# Designing an antibody against an XRE family transcriptional regulator

Target sequence: MKFATWLRRKRESLSYTQAFVAKNLGVTRQAIVRWENANTRPNYEMLLRLLDFYGCSNDEILEFLNTIRI

Starting Fv, with heavy chain (HC) and light chain (LC) each numbered sequentially: VH: EVQLVESGAEVKKPGASVKVSCKASGYTFTGFPMTWVRQAPGQGLEWMGWIDARRRKINYAQRLQGRVTMTTDTSTSTAYMELRSLRSDDTAVYYCARQPLLVSSPDDGGTGPWGQGTLVTVSS VL: DIQMTQSPSSLSASVGDRVTITCRASQSVIIFLNWYQQKPGKAPKLLISAIPFLRSGVPSRFSGSGSGTDFTLTISSLQPDDFATYYCQQTVSSPYTFGQGTKLEIK

Predicted structure:
């Protein structure tokens, strides 16, 4: 669950709701819920748009990607 | 429109310091790290470091550690790069560049944003 | 440090040619590879920040491919505006090193 847990924690650290994120990405709130519960994963383009929306630094993204591989 | 405007060209003697400014407009200044890159005449690009005002993080290229200081003034949306103990091989154009979005959008600065560059000449 | 090696260092080509520039990283940069175009006296222009996605305003004749350590920038039909120096850059590990550049000149 490292991928899903990271996504949820990042959203919460910004004080964003699932609905707010969904609106800005043009997806349903349920899509965000499924990603954060590890039911599905965003595709490559959507992941990049999400990381952009969260304002992630390259260091944060690298920590995240290293965590997934482990 | 996203813009980065740098301070004017400078001529310095060895041993002096230079502080280049980079004023940002058209976006939320604290939302993106600011990167500094330099280019000596006829040479390639050299990454110097970045500063992230929101996260209060700074990362300098190891070979410049101890001589470079990067700061921001969020009230004026301005980033600064100071290089101390200047040598003749510090002669270069100094660029600021905002960290780009991974997926481009019409209002994210497109192929930029980079500053126009600041020529710093170090000569005796 | 991750070393970025571009090939070739310089290249002569004619309008209409298909041009391929390669960039090799000394260790994996995953997807974090930028491509820049720079003309004399100007700041670099970012062409690609996440492969294969072009930046807004970049002509579709440019394309990027690769992952891990080996990356290419392709210009499908060279135009007069494309004669410039091209740089790759990794943004995975500090220092975020650039390749040495590839100068593309008119034959």
């Amino acid at each position: 669950m490292k991928f899903a847990t990271w996504l949820r924690r990042k959203r919460e650290s910004l004080s964003y709701t699932q609905a707010f994120v969904a609106k800005n990405l043009g997806v349903t709130r349920q899509a965000i819920v499924r990603w954060e519960n590890a039911n599905t994963r965003p595709n490559y383009e959507m992941l990049l748009r999400l990381l952009d929306f969260y304002g992630c630094s390259n260091d944060e993204i690298l920590e995240f990607l290293n965590t997934i591989r482990i | 429109e996203v813009q980065l405007v740098e301070s004017g060209a400078e001529v310095k003697k060895p041993g002096a310091s230079v502080k280049v400014s980079c004023k940002a407009s058209g976006y939320t200044f604290t939302g993106f790290p600011m990167t500094w890159v330099r280019q000596a005449p006829g040479q390639g690009l050299e990454w110097m470091g970045w500063i992230d005002a929101r996260r209060r993080k700074i990362n300098y290229a190891q070979r410049l550690q101890g001589r470079v200081t990067m700061t921001t003034d969020t009230s004026t949306s301005t980033a600064y790069m100071e290089l101390r103990s200047l040598r003749s091989d510090d002669t270069a154009v100094y660029y600021c560049a905002r960290q780009p979005l991974l997926v481009s959008s019409p209002d994210d600065g497109g192929t930029g944003p980079w500053g126009q560059g600041t020529l710093v000449t170090v000569s005796s | 440090d991750i070393q970025m090696t571009q090939s070739p260092s310089s290249l002569s080509a004619s309008v209409g040619d298909r041009v391929t520039i390669t960039c090799r990283a000394s260790q994996s940069v995953i997807i974090f590879l930028n491509w820049y175009q720079q003309k004399p006296g100007k700041a670099p222009k970012l062409l690609i920040s996440a492969i294969p996605f072009l930046r807004s305003g970049v002509p579709s004749r440019f394309s990027g491919s690769g992952s891990g350590t080996d990356f290419t920038l392709t210009i499908s039909s060279l135009q007069p505006d494309d004669f410039a120096t091209y740089y790759c850059q990794q943004t995975v590990s500090s220092p975020y090193t650039f390749g040495q550049g590839t100068k593309l000149e008119i034959k």

All structures and binding changes here are predictions, not measurements.

## Step 1

Is HC L101R with HC G109D predicted to improve on the starting design?

Result: No, it is a step backward.

In CDR-H3, HC L101 rests against target D52, while HC G109 makes no lasting contact. Arginine might seem a natural partner for aspartate, but the variant cannot be placed reliably on the target, so neither substitution can be singled out. The starting sequence remains the working design, the best so far.

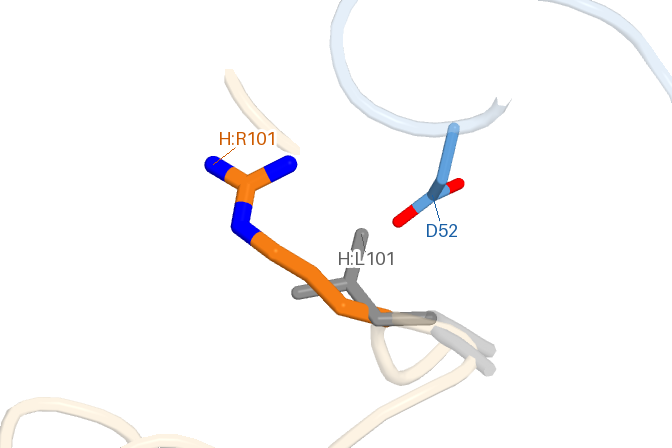
HC L101R near target D52, with the old side chain gray, the new one orange and the target's residues blue. Each close-up shows one of several predicted models, with close polar atoms joined by dashes; the description keeps to bonds found in a majority of the models.

## Step 2

What is the expected binding outcome of LC I51R with LC P52Y?

Result: Probably diminished binding.

The backbone of LC I51 hydrogen-bonds to target Y44, which LC P52 grazes. Two larger side chains may disturb this part of CDR-L2, though the variant's position is too uncertain to tell. Neither is kept.

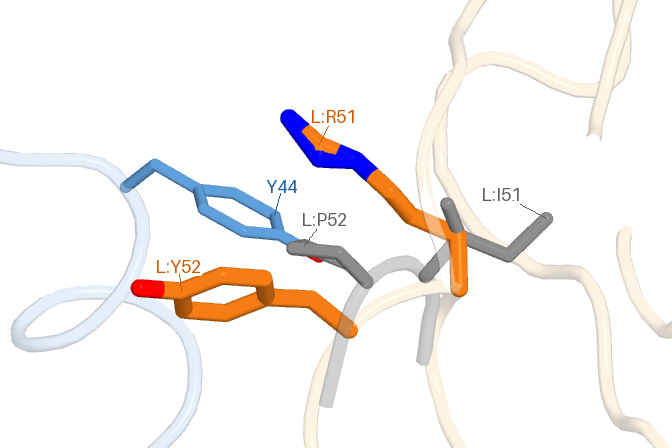
LC I51R and LC P52Y near target Y44.

## Step 3

Assume LC I30H and LC P52E are introduced. Is binding predicted to drop?

Result: No, it is predicted to rise greatly.

In CDR-L1, LC I30 lies against target L65, whereas histidine lies against target L62. LC E52 only brushes target Y44, as proline did. LC F32 loses contact with target L65, and LC I51 loses its hydrogen bond. The light chain may settle differently, but these contacts do not explain so large a gain or apportion the credit. Both substitutions enter the working design.

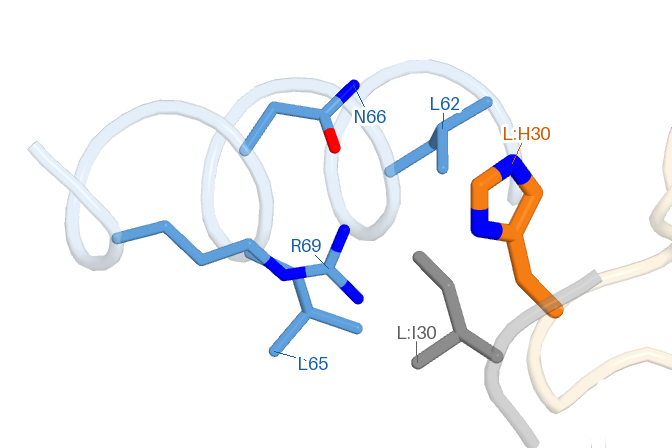
LC I30H with target L62, L65, N66 and R69.

## Step 4

Say whether HC R55L with HC L101Y raises predicted binding.

Result: It doesn't; it lowers it.

HC R55, in CDR-H2, hydrogen-bonds to the backbone of target G55 and forms a salt bridge with target E60. Leucine can do neither. HC Y101 keeps the contact with target D52. The lost bonds are the visible change, but the cost could equally come from the tyrosine. Both substitutions are dropped.

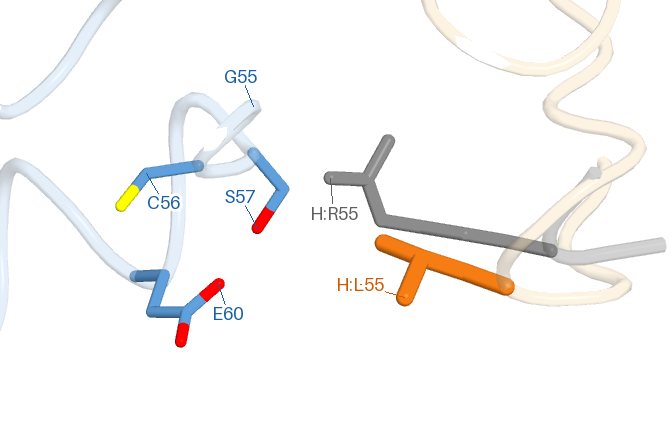
HC R55L with target G55, C56, S57 and E60.

## Step 5

Is HC V103A predicted to improve on the working design?

Result: No, it is a step backward.

Both residues meet target L48 and R49 and make a backbone hydrogen bond to target D52. With the partners unchanged, the likely explanation is that alanine covers less of this helix. Valine stays.

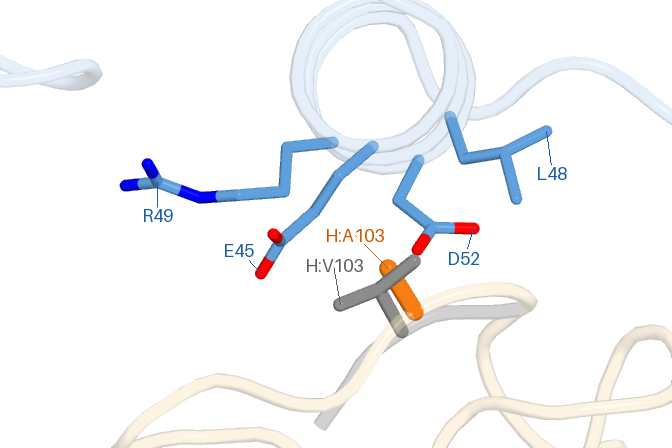
HC V103A with target E45, L48, R49 and D52.

## Step 6

What is the expected binding outcome of LC H30Q?

Result: Probably unchanged binding.

Glutamine keeps the contact with target L62 and adds a hydrogen bond to target N66. Such a bond may gain little because it replaces bonds to water. The working design retains histidine.

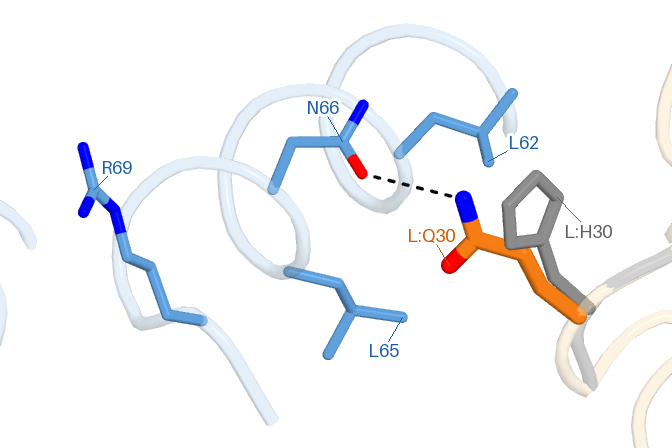
LC H30Q with target L62, L65, N66 and R69.

## Step 7

Assume HC L102F is introduced. Is binding predicted to drop?

Result: Yes, it is predicted to drop.

Leucine sits against target L48, D52 and I61, with a backbone hydrogen bond to that D52. Phenylalanine keeps all of these, so the contacts leave the loss unexplained. Its rigid ring may fit less comfortably than a branched chain. Leucine stays.

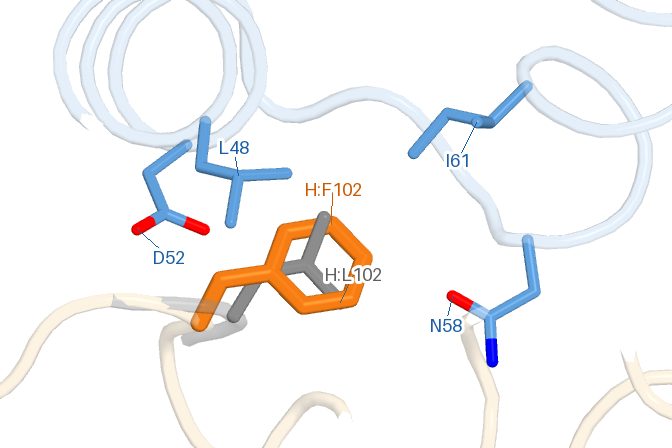
HC L102F with target L48, D52, N58 and I61.

## Step 8

Say whether LC V92P raises predicted binding.

Result: It doesn't; it lowers it.

In CDR-L3, valine's faint contact with target L62 gives way to a faint one with target D59. Proline restricts the backbone and may strain the loop beside LC T91, which hydrogen-bonds to target N58. The substitution is discarded.

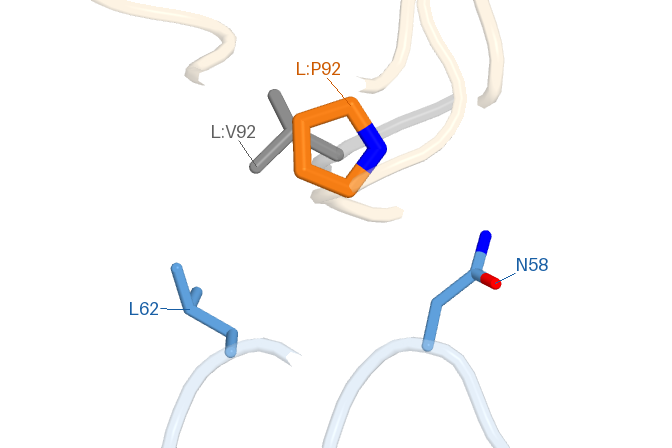
LC V92P with target N58 and L62.

## Step 9

Is LC I31N with LC F53N predicted to improve on the working design?

Result: No, it is a large step backward.

LC I31 lightly touches target Y44, L48, I61 and L65, while LC F53 lies across target Y44, E45 and L48. With both replaced, no dependable binding position emerges. Small polar amides plausibly suit this largely hydrophobic surface poorly, though their separate effects are unknown. Neither is kept.

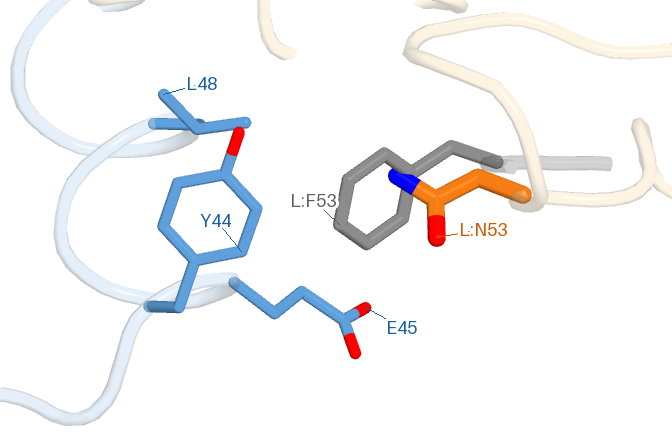
LC F53N with target Y44, E45 and L48, the variant laid onto the earlier design's pose.

## Step 10

What is the expected binding outcome of HC L102T with LC F32L?

Result: Probably diminished binding.

HC T102 keeps target L48 and the backbone bond to target D52, adding a side-chain hydrogen bond there, but no longer reaches target I61. LC F32 covers target N58, I61 and L62, whereas leucine just skims that I61. The new bond apparently cannot repay the combined loss of packing. Both are dropped.

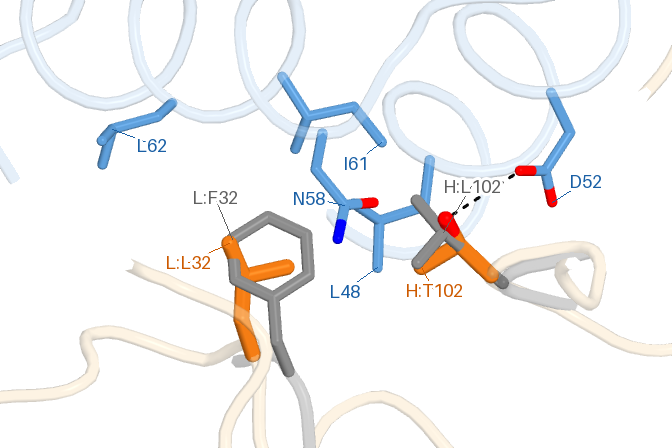
HC L102T and LC F32L with target L48, D52, N58, I61 and L62.

## Step 11

Assume LC I31G is introduced. Is binding predicted to drop?

Result: Yes, it is predicted to drop sharply.

Glycine trades isoleucine's light hydrophobic contacts for a backbone hydrogen bond to target Y44, and the interface shifts. HC W50 gains target D59, HC L102 exchanges target I61 for L51, LC F32 exchanges target N58 for L65, and LC H30 loses target L62. Isoleucine may fill space and steady CDR-L1 more than its light contacts suggest. It stays.

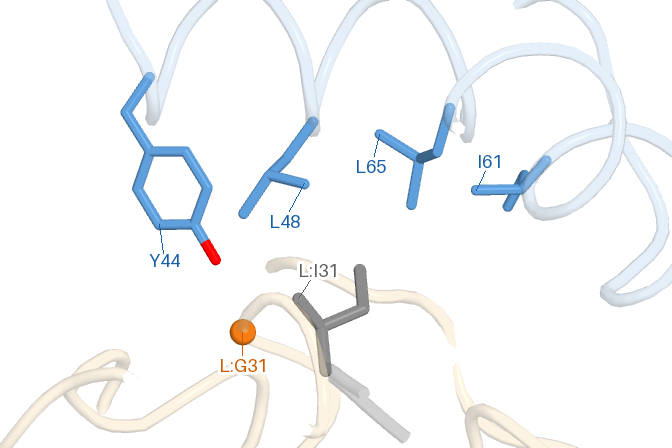
LC I31G with target Y44, L48, I61 and L65.

## Step 12

Say whether LC H30L with LC A50R raises predicted binding.

Result: It doesn't; it lowers it greatly.

LC H30 rests on target L62, and LC A50, in CDR-L2, grazes target L48. A long, charged arginine could crowd that hydrophobic spot, but the variant's placement is unreliable and the leucine may also contribute. Neither is kept.

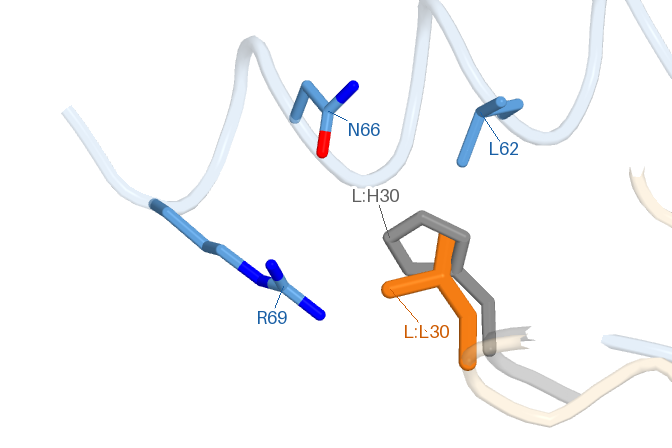
LC H30L with target L62, N66 and R69, the variant laid onto the earlier design's pose.

## Step 13

Is HC L101K with LC A50V predicted to improve on the working design?

Result: Yes, it is an improvement.

LC V50 makes firm contact with target L48, which alanine only grazed, plausibly filling a small gap. HC K101 lies against target D52 as leucine did; its charge may help, though no salt bridge appears. Either substitution could account for the gain, and both join the working design.

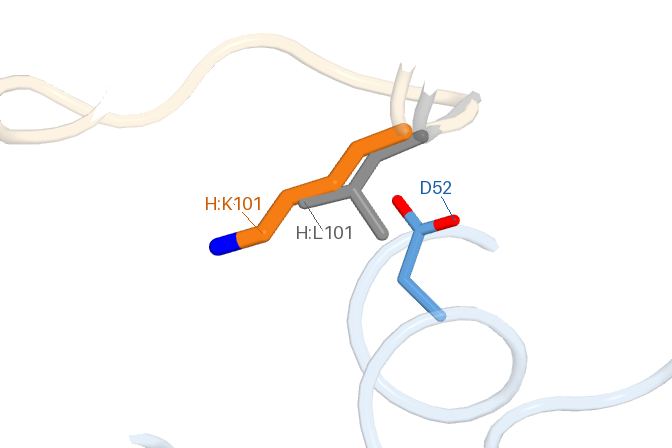
HC L101K beside target D52.

## Step 14

What is the expected binding outcome of HC Q99E?

Result: Probably unchanged binding.

Glutamine, in CDR-H3, has no stable target contact, and glutamate only brushes target N58. Meanwhile HC R54 loses its hydrogen bond to the backbone of target G55, suggesting that this bond is dispensable. Glutamine stays.

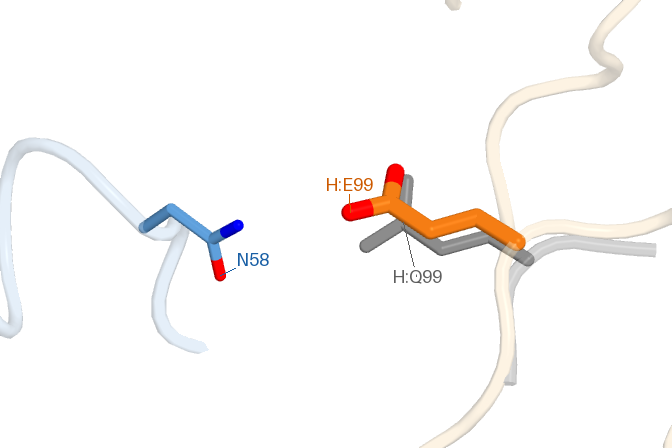
HC Q99E near target N58.

## Step 15

Assume LC P95S is introduced. Is binding predicted to drop?

Result: No, it is predicted to rise.

Neither residue makes lasting contact with the target, but HC L102 gains contact with target L51. The effect seems indirect: releasing proline's constraint on CDR-L3 may let neighboring loops settle better. Serine is carried into the working design.

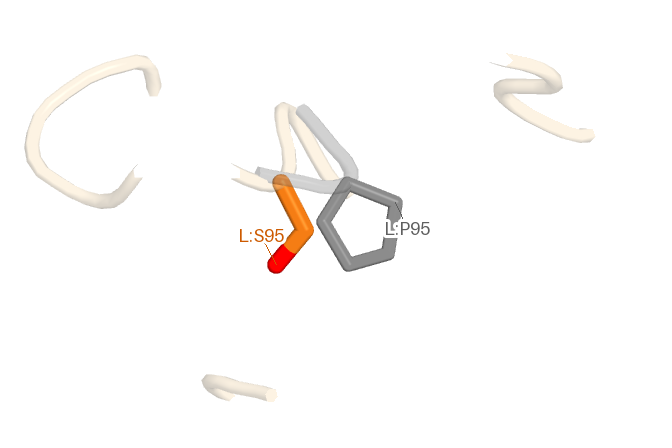
LC P95S, with no target residue close enough to be drawn.

## Step 16

Say whether HC R55I raises predicted binding.

Result: It doesn't; predicted binding is about flat.

Isoleucine gives up arginine's hydrogen bond to target G55, contact with target S57 and salt bridge with target E60. HC K57 forms a new salt bridge with target D59, which may compensate. Arginine thus looks replaceable, a caution against blaming its loss alone for step 4. The working design keeps it.

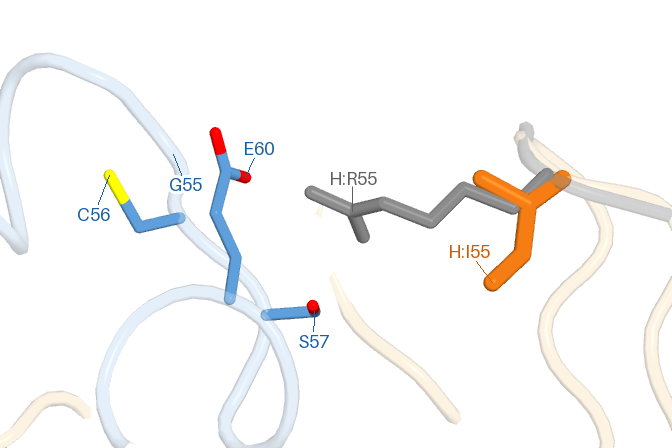
HC R55I with target G55, C56, S57 and E60.

## Step 17

Is HC S104V with LC E52L predicted to improve on the working design?

Result: No, it is a large step backward.

The backbone of HC S104 hydrogen-bonds to target R49, and LC E52 grazes target Y44. Both substitutions put hydrophobic side chains at polar positions, perhaps sacrificing solvation or loop shape. The variant has no trustworthy placement, so the cause stays open. Neither is kept.

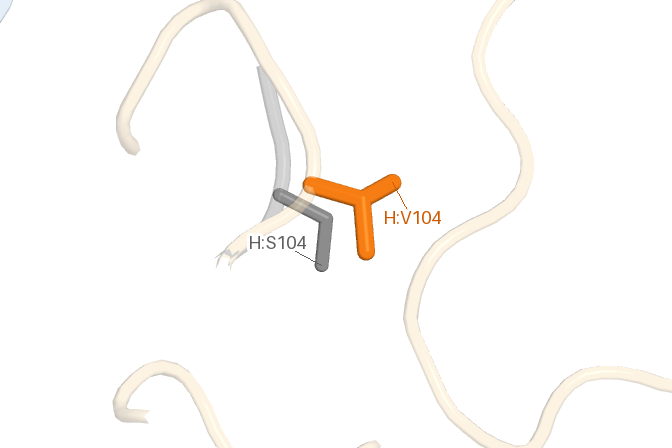
HC S104V, with no target residue close enough to be drawn.

## The final design

The best design overall comes from step 15 and carries HC L101K with LC I30H, A50V, P52E and P95S. It is predicted to bind far better than the start, and its interface is modelled with confidence.

Final sequence: VH: EVQLVESGAEVKKPGASVKVSCKASGYTFTGFPMTWVRQAPGQGLEWMGWIDARRRKINYAQRLQGRVTMTTDTSTSTAYMELRSLRSDDTAVYYCARQPKLVSSPDDGGTGPWGQGTLVTVSS VL: DIQMTQSPSSLSASVGDRVTITCRASQSVHIFLNWYQQKPGKAPKLLISVIEFLRSGVPSRFSGSGSGTDFTLTISSLQPDDFATYYCQQTVSSSYTFGQGTKLEIK

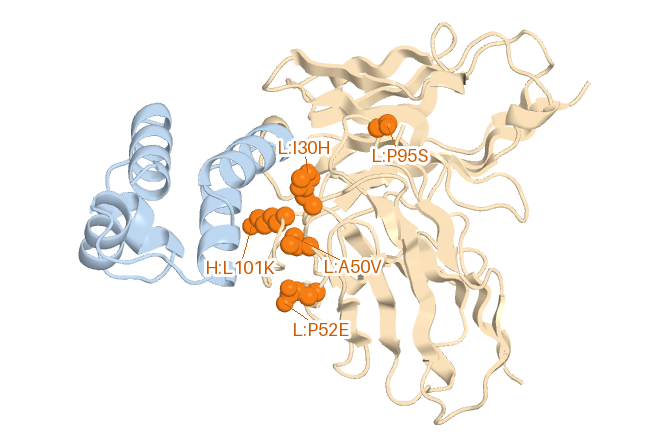
The whole final complex, with the target pale blue, the binder pale orange and the side chains that differ from the start as orange spheres.

## What this target wants from a binder

The predictions favor closely fitted hydrophobic side chains over the helical surface formed by target Y44, L48, L51, I61, L62 and L65. Leucine at HC 102, valine at HC 103 and isoleucine at LC 31 each outperform their single replacements. Phenylalanines at LC 32 and 53 and valine at LC 50 complete the cover, though they are tested only in pairs.

Hydrogen bonds accompany this packing: the backbone of HC 102–104 binds target D52 and R49, and LC T91 binds target N58. Lysine at HC 101 and glutamate at LC 52 each belong to a favored pair. LC 30 accepts histidine or glutamine, HC 55 accepts arginine or isoleucine, and LC 95 favors serine over proline.

The predictions discourage shrinking LC 31 or HC 103, placing phenylalanine at HC 102 or proline at LC 92, and trading hydrophobic cover for an extra hydrogen bond.